Scientist: A histidine on a helix of the target sits against the nanobody, touched by both CDR1 and CDR2. The target is a chromosomal replication initiator DnaA C-terminal domain-containing protein from Hyphomicrobiales.

The target sequence is: MLPLFEASVRGVQSRFPHLSEADIVSPPHHWFDAALARQIALHLLVEHFDVPKRAVAKELERSRDMVNRALRTIDERLQYPEFQDTYSAIAESARAALNKEESE

The starting nanobody is: EVQLLESGGGEVQPGGSLRLSCAASGFTFSVSSMHWYRQAPGKQREWVSTIYRSGNAIYASSVKGRFTISRDNAKNTLYLQMSSLRAEDTAVYYCAKTVLSSSGFYAYDYWGQGTLVTVKP

Predicted structure:
Amino acid sequence: MLPLFEASVRGVQSRFPHLSEADIVSPPHHWFDAALARQIALHLLVEHFDVPKRAVAKELERSRDMVNRALRTIDERLQYPEFQDTYSAIAESARAALNKEESE
Amino acid sequence: EVQLLESGGGEVQPGGSLRLSCAASGFTFSVSSMHWYRQAPGKQREWVSTIYRSGNAIYASSVKGRFTISRDNAKNTLYLQMSSLRAEDTAVYYCAKTVLSSSGFYAYDYWGQGTLVTVKP
């Protein structure tokens, strides 16, 4: 799980470069950009990389309901072209990060 | 066991169009994300597009606006509609399904055998 999670975080950081890994994993209260960044990272893990929802919830010590809500939020945002562009760049960056780790 | 079979490749003039198909079996297609990749001679595999179970899709910057990914869950078939083709689009195109490693730490893609697209000079 760590390499896939790390790749997803690296991908998100390409468009949220001010957020640390810790900010994305456990967003500070009222940091709405960090909360959105976590939702994107969760969607990458579950929907883009096909990681089971229960495995993601267990890794983050969060409820499956929280994961499901994040997926719904991102699915809704993906209907908008501007968000599609952002998400596509993030996914491309996550894939690049994963390929670098695999080759090592 | 996952099976992916691409078809629809061929030779095309610059600016032309081509529709690729990928017949899928051995997994629950309707709930899986599906991807297209391509590999030009002497180059590394390049991600092209992904479609999610929701029908939402994303594209690599190099193909955005020219390629459209789609799926038909009733036929277990993935499509790539390519238009405004350029010489740099010449490659073997693969459909792919992400598979987790046995450890669960890595993901890799199961590829089909590929279909060749050649854009004539």

Colleague: All structures and binding effects here are computed estimates, and none has been tested by experiment. Numbering runs sequentially along each chain, without an antibody scheme. Each mutant is compared with the parent, the best design so far.

Scientist: The binder's Arg53, in CDR2, forms a salt bridge with target Glu47. Does Arg53Leu make it stickier?

Colleague: No, it is predicted to be less sticky, so the parent stays. Leucine only grazes Glu47. Binder His35 and Tyr52 gain packing on target His48 and His43 respectively, but that apparently cannot replace the charge pair.

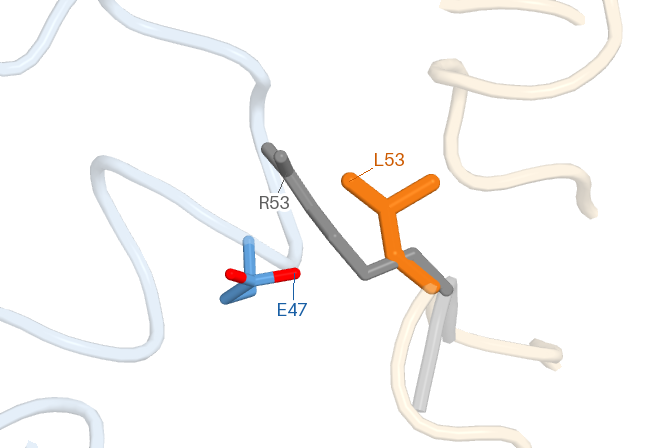
Arg53Leu beside target Glu47, with the old side chain gray, the new one orange and target residues blue. These views use one predicted model apiece and draw its polar contacts as dashes; the discussion ignores those that don't recur across predictions.

Scientist: Ile58 in CDR2 rests against target Tyr87 and Ser88. Is Ile58Met a better binder, worse, or equivalent?

Colleague: Worse, by prediction. Methionine keeps those contacts and reaches target Leu78, but binder Asn56 loses its hydrogen bond to the backbone of target Asp75. The longer side chain may disturb its neighbour.

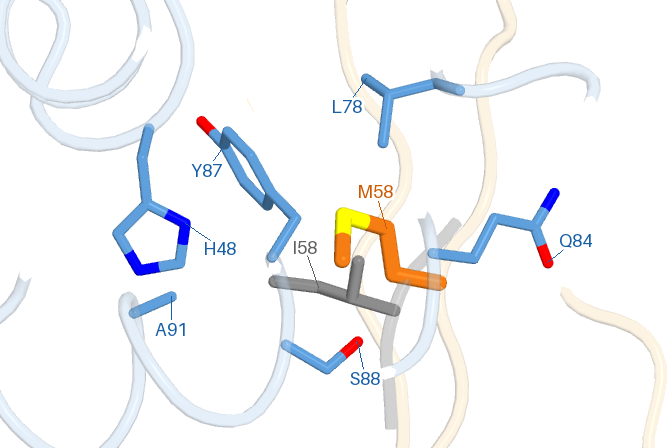
Ile58Met with target Leu78, Tyr87 and Ser88.

Scientist: Phe105 in CDR3 lies against target Pro3. Is binding enhanced by Phe105Trp?

Colleague: Yes, predicted binding is enhanced, and this mutant becomes the parent. Tryptophan nestles among target Leu2, Phe5, Leu45, Val51, Ala55, Val56 and Glu59, with a backbone-to-backbone hydrogen bond to Leu4. Its larger ring probably fills this mostly hydrophobic pocket, outweighing the lost contact between binder Thr98 and target Phe49.

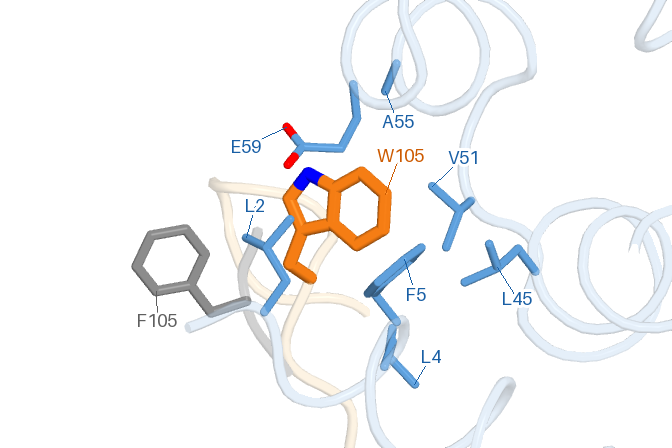
Phe105Trp with target Leu2, Phe5, Leu45, Val51 and Ala55.

Scientist: In this parent, His35 in CDR1 hydrogen-bonds to target Arg95. What does His35Pro do to the interaction?

Colleague: Nothing notable; the modelled interaction holds, and the change is not kept. Proline has no lasting contact with the target, which suggests that the hydrogen bond is dispensable.

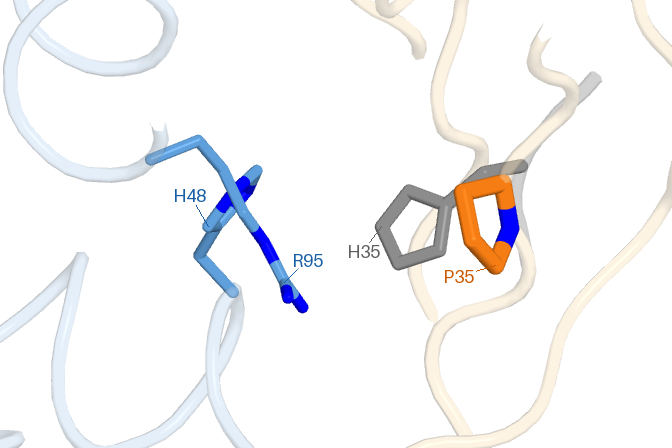
His35Pro with target His48 and Arg95.

Scientist: Is His35Tyr, replacing that same partner of target Arg95, favourable or unfavourable?

Colleague: Unfavourable in the prediction. Tyrosine trades the Arg95 bond for packing against target His48 and a hydrogen bond to its backbone. Since proline loses the Arg95 bond harmlessly, the extra bulk may be responsible, though the contacts do not settle it.

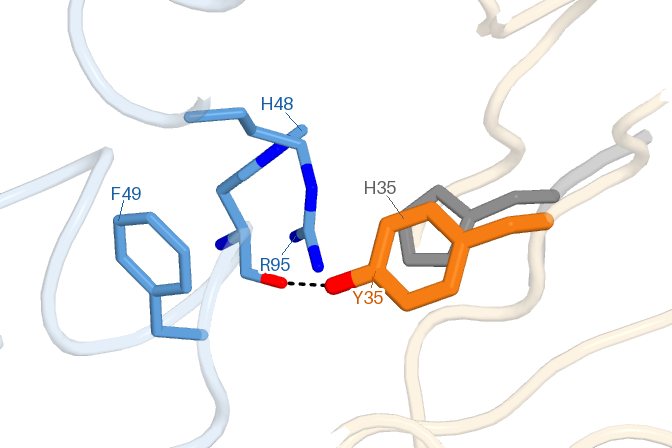
His35Tyr with target His48, Phe49 and Arg95.

Scientist: Asn56 in CDR2 touches target Leu78 and hydrogen-bonds to Gln79 and the Asp75 backbone. Does Asn56His make the binder stickier?

Colleague: No, it is expected to be less sticky. Histidine merely brushes Asp75. The ring probably cannot place its polar atoms where the compact amide does.

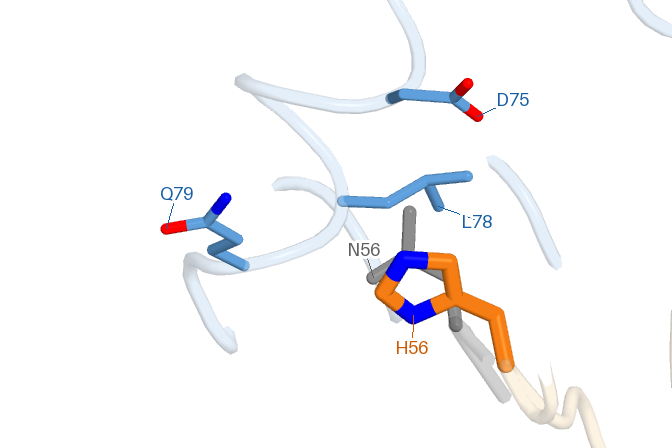
Asn56His with target Asp75, Leu78 and Gln79.

Scientist: Lys97 in CDR3 makes a salt bridge with target Asp50. How would you rate Lys97His?

Colleague: As a worse binder, computationally. Histidine hardly reaches Asp50, and binder Trp105 loses contact with target Val51 and Val56. Being shorter and mostly uncharged, histidine is likely a poor partner for the carboxylate.

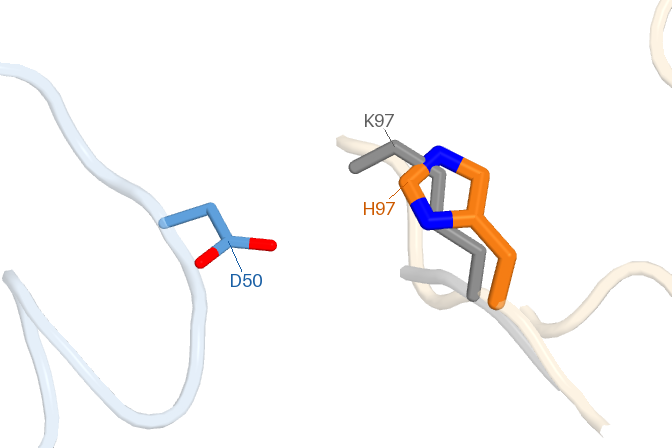
Lys97His with target Asp50.

Scientist: Tyr106 in CDR3 leans on target Pro3. Does Tyr106Glu enhance binding?

Colleague: No, predicted binding is essentially unaltered, and tyrosine stays. Glutamate also lies against Pro3, so this contact seems not to need an aromatic ring.

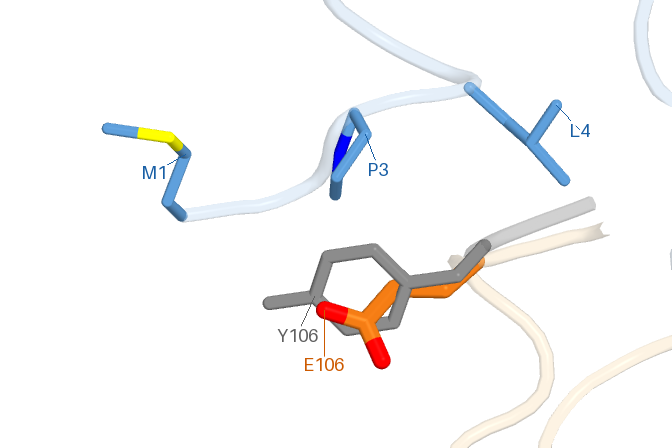
Tyr106Glu with target Met1, Pro3 and Leu4.

Scientist: Leu100 in CDR3 now only skims target Leu4, Phe49, Asp50, Val51 and Pro52. Say what Leu100Trp does.

Colleague: It tightens the modelled interaction and joins Phe105Trp in the parent. Tryptophan presses against target Leu4, Asp50, Val51, Pro52 and Ala55, probably covering surface that leucine cannot span. Binder Thr98 regains target Phe49, while binder Ser33 exchanges its hydrogen bonds with target His48 and Asp50 for one to the Glu47 backbone.

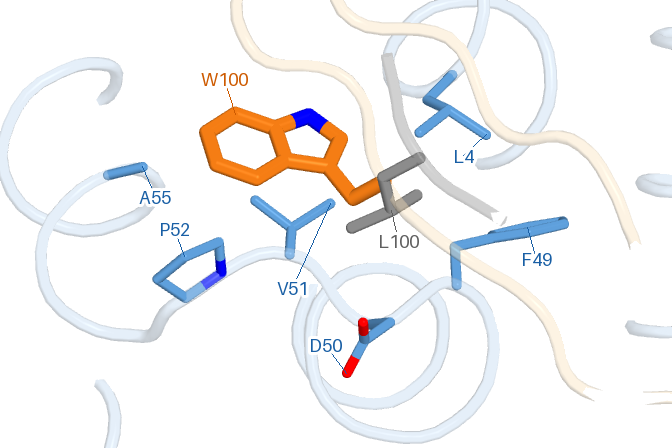
Leu100Trp with target Leu4, Asp50, Val51, Pro52 and Ala55.

Scientist: Tyr59 in CDR2 hydrogen-bonds through its backbone to target Ser88. Is Tyr59Phe favourable or unfavourable?

Colleague: Neither; it looks neutral in the model and is not carried forward. The backbone bond survives, as it needs no side-chain hydroxyl from the binder, and framework Tyr37 gains packing against target Arg95.

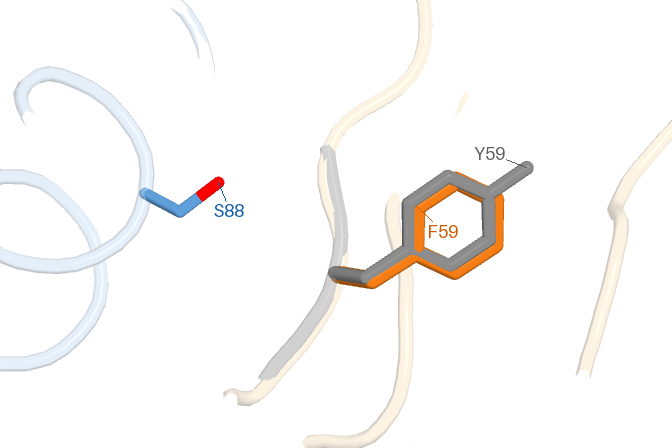
Tyr59Phe with target Ser88.

Scientist: Back to binder Ile58, against target Tyr87 and Ser88. Does Ile58His make the nanobody stickier?

Colleague: No, less sticky is the prediction. Histidine touches Tyr87 and hydrogen-bonds to Ser88, and binder Ser33 switches back to target His48 and Asp50. Binder Asn56, however, loses its hold on target Asp75 and Leu78. Methionine also costs the Asp75 bond, so isoleucine may fit partly by leaving Asn56 undisturbed.

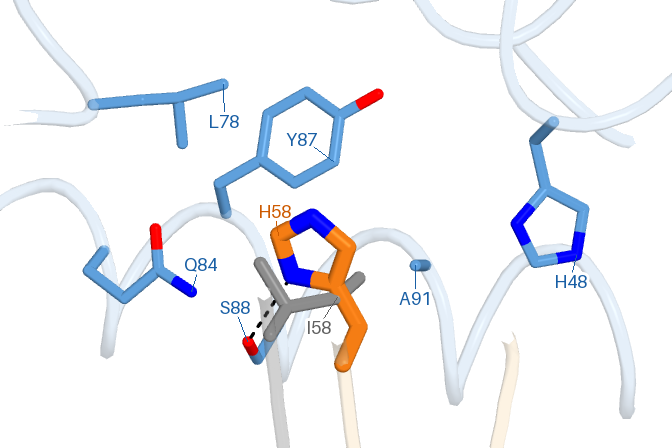
Ile58His with target Leu78, Tyr87 and Ser88.

Scientist: Binder Asn56 itself bonds to the backbone of target Asp75 and touches Leu78. Is Asn56Thr better, worse, or equivalent?

Colleague: A worse binder, as modelled. Threonine retains the Leu78 contact without the hydrogen bond. Together with the histidine result, this suggests that the amide's reach and geometry matter.

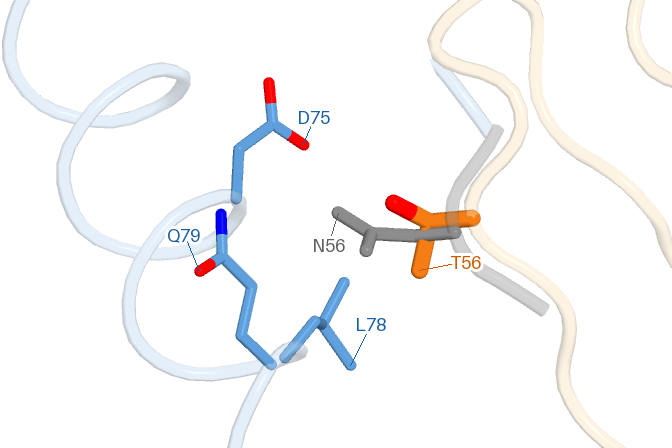
Asn56Thr with target Asp75, Leu78 and Gln79.

Scientist: Binder Trp100 covers target Leu4, Asp50, Val51, Pro52 and Ala55. Is binding enhanced by Trp100Met?

Colleague: No, computed binding is diminished. Methionine holds only Leu4 and Val51, and binder Trp105 loses target Leu2. A flexible hydrophobic chain seems a poor substitute for the broad ring.

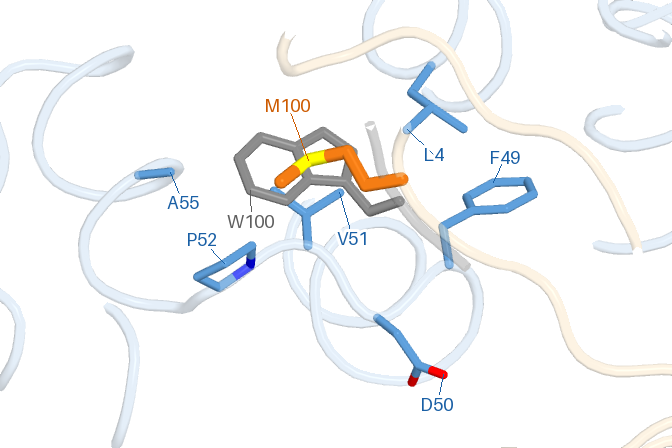
Trp100Met with target Leu4, Val51, Pro52 and Ala55.

Scientist: Gly104 in CDR3 has only a glancing contact with target Pro3. What does Gly104Leu do?

Colleague: Nothing notable; the interaction is predicted to hold, and glycine stays. Leucine finds no stable partner on the target, so its added bulk presumably goes unused.

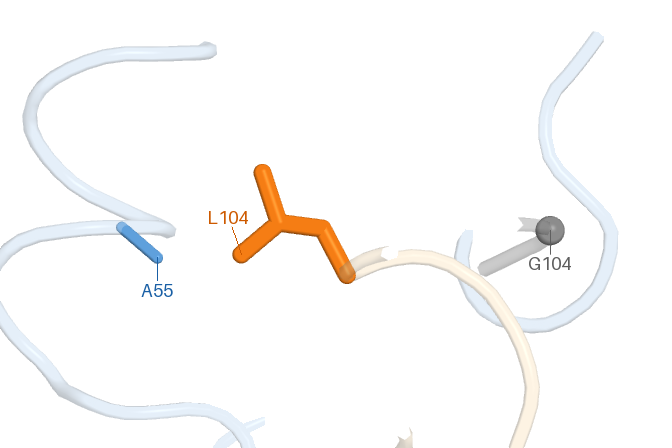
Gly104Leu with target Ala55, the old binder laid onto the new pose.

Scientist: Asp109 in CDR3 forms a salt bridge with target Arg95. Is Asp109Thr favourable or unfavourable?

Colleague: Neither, by prediction, so the parent stands. Threonine makes no persistent contact. Binder Tyr37 and Thr98 also lose their hydrogen bonds to Arg95, and Thr98 leaves target Phe49. Binder Ser33 gains bonds to target His48 and Asp50, which may compensate, or the Arg95 network may simply contribute little.

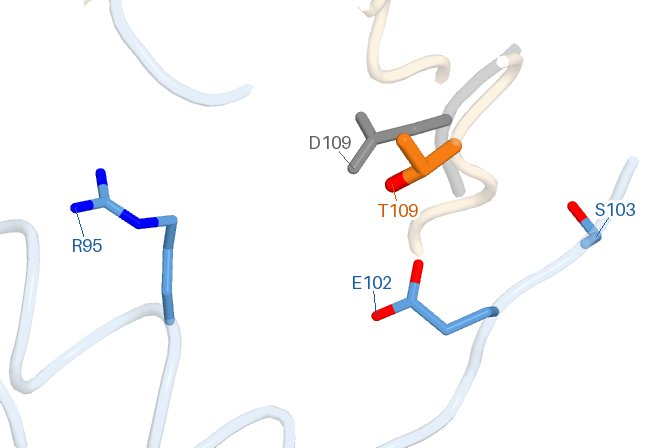
Asp109Thr with target Arg95, Glu102 and Ser103.

Scientist: Return to binder Trp100, spread over the patch around target Val51 and Pro52. Does Trp100Gln make the binder stickier?

Colleague: No, it is modelled as less sticky. Glutamine touches target Asp50 and hydrogen-bonds to the Phe49 backbone. Binder Ser33 gains bonds to target His48 and Asp50, and binder Trp105 picks up target Leu45, yet these apparently cannot repay the lost nonpolar coverage.

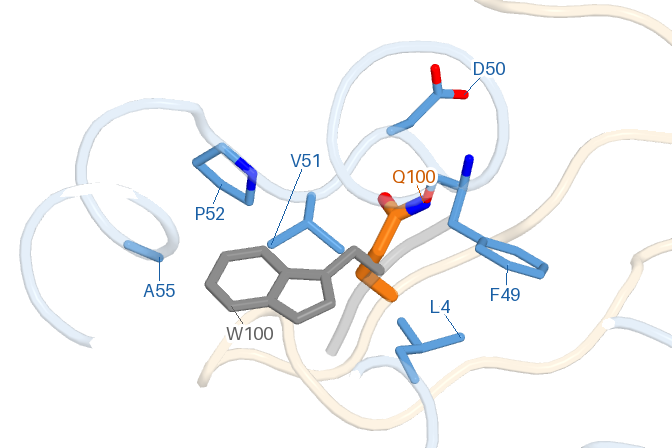
Trp100Gln with target Phe49, Asp50, Val51 and Pro52.

Scientist: Ala107 in CDR3 touches target Leu4. Evaluate Ala107Lys: better, worse, or equivalent?

Colleague: A better binder in the prediction, and the new parent. Lysine keeps Leu4 and extends to target Phe49 and Leu98, while binder Trp105 gains target Leu45. The benefit probably comes from lysine's long hydrocarbon stem, despite its positive charge lying near target Arg95.

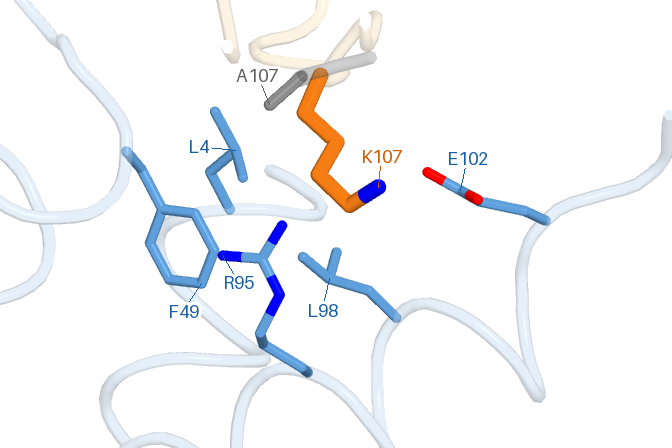
Ala107Lys with target Leu4, Phe49, Arg95 and Leu98.

Scientist: Binder Trp105 occupies the pocket lined by target Phe5, Leu45, Val51 and their neighbours. Does Trp105Tyr enhance binding?

Colleague: No, predicted binding is greatly diminished. Tyrosine lies outside the pocket, against target Met1 and Pro3, and hydrogen-bonds to the Met1 backbone. Binder Thr98, Trp100 and Tyr106 also lose contacts, although His35, Tyr37 and Trp47 gain some. Phenylalanine likewise sits at Pro3, so of these rings only tryptophan seems to anchor the loop in the pocket.

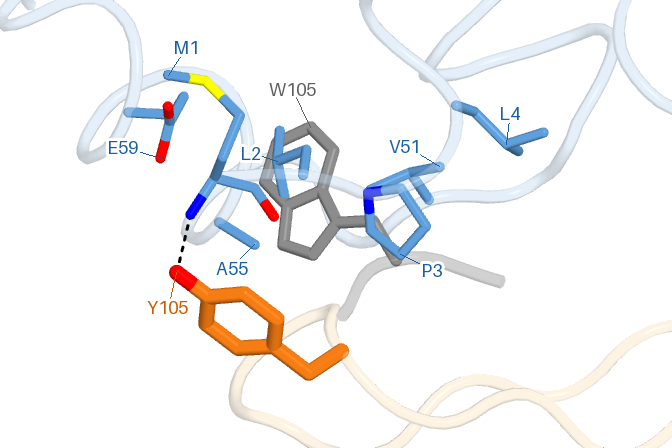
Trp105Tyr with target Met1, Pro3, Val51 and Ala55.

Scientist: In the current parent, the backbone of binder Tyr59 still bonds to target Ser88. What does Tyr59Phe do here?

Colleague: Nothing notable; the computed interaction holds, and tyrosine stays. The backbone bond persists, again suggesting that the tyrosine hydroxyl adds little.

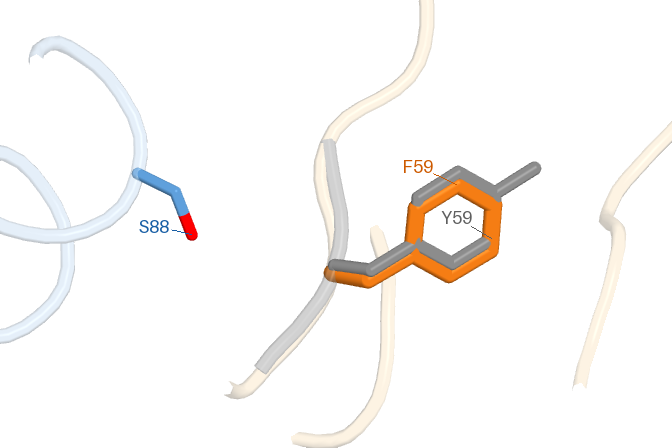
Tyr59Phe beside target Ser88.

Scientist: Which design comes out best overall?

Colleague: The one carrying Leu100Trp, Phe105Trp and Ala107Lys. It is predicted to bind far better than the start, and its interface is modelled with confidence.

Its sequence is: EVQLLESGGGEVQPGGSLRLSCAASGFTFSVSSMHWYRQAPGKQREWVSTIYRSGNAIYASSVKGRFTISRDNAKNTLYLQMSSLRAEDTAVYYCAKTVWSSSGWYKYDYWGQGTLVTVKP

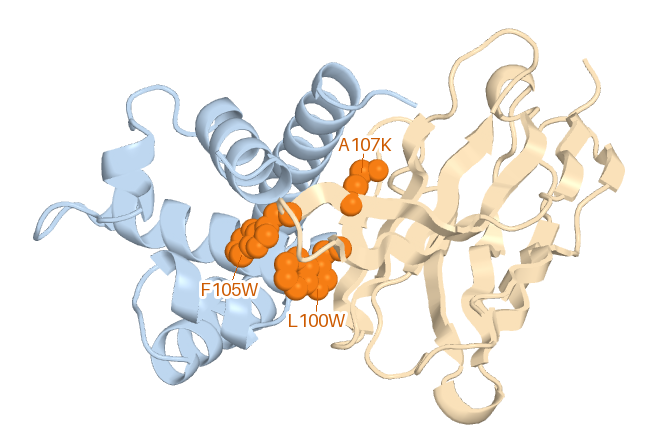
The whole final complex, with the target pale blue, the binder pale orange and the side chains that differ from the start as orange spheres.

Scientist: So what does this target want from a binder?

Colleague: The predictions favour extensive nonpolar contact from CDR3: tryptophan at 105 in the pocket around target Phe5, Leu45 and Val51, tryptophan at 100 across target Val51 and Pro52, and a long side chain such as lysine at 107, reaching target Phe49 and Leu98.

They also favour keeping binder Arg53 and Lys97 opposite target Glu47 and Asp50, the amide of binder Asn56 on the backbone of target Asp75, and binder Ile58 against target Tyr87 and Ser88. Binder Thr50 and Tyr52 contact target His48, though no mutant tests them. Binder positions 59, 104, 106 and 109 tolerate the changes tried, without gain.

The models argue against smaller side chains at 100 or 105, removing the positive charges at 53 or 97, tyrosine at 35, and changes at 56 or 58 that break the hydrogen bond to the target's backbone.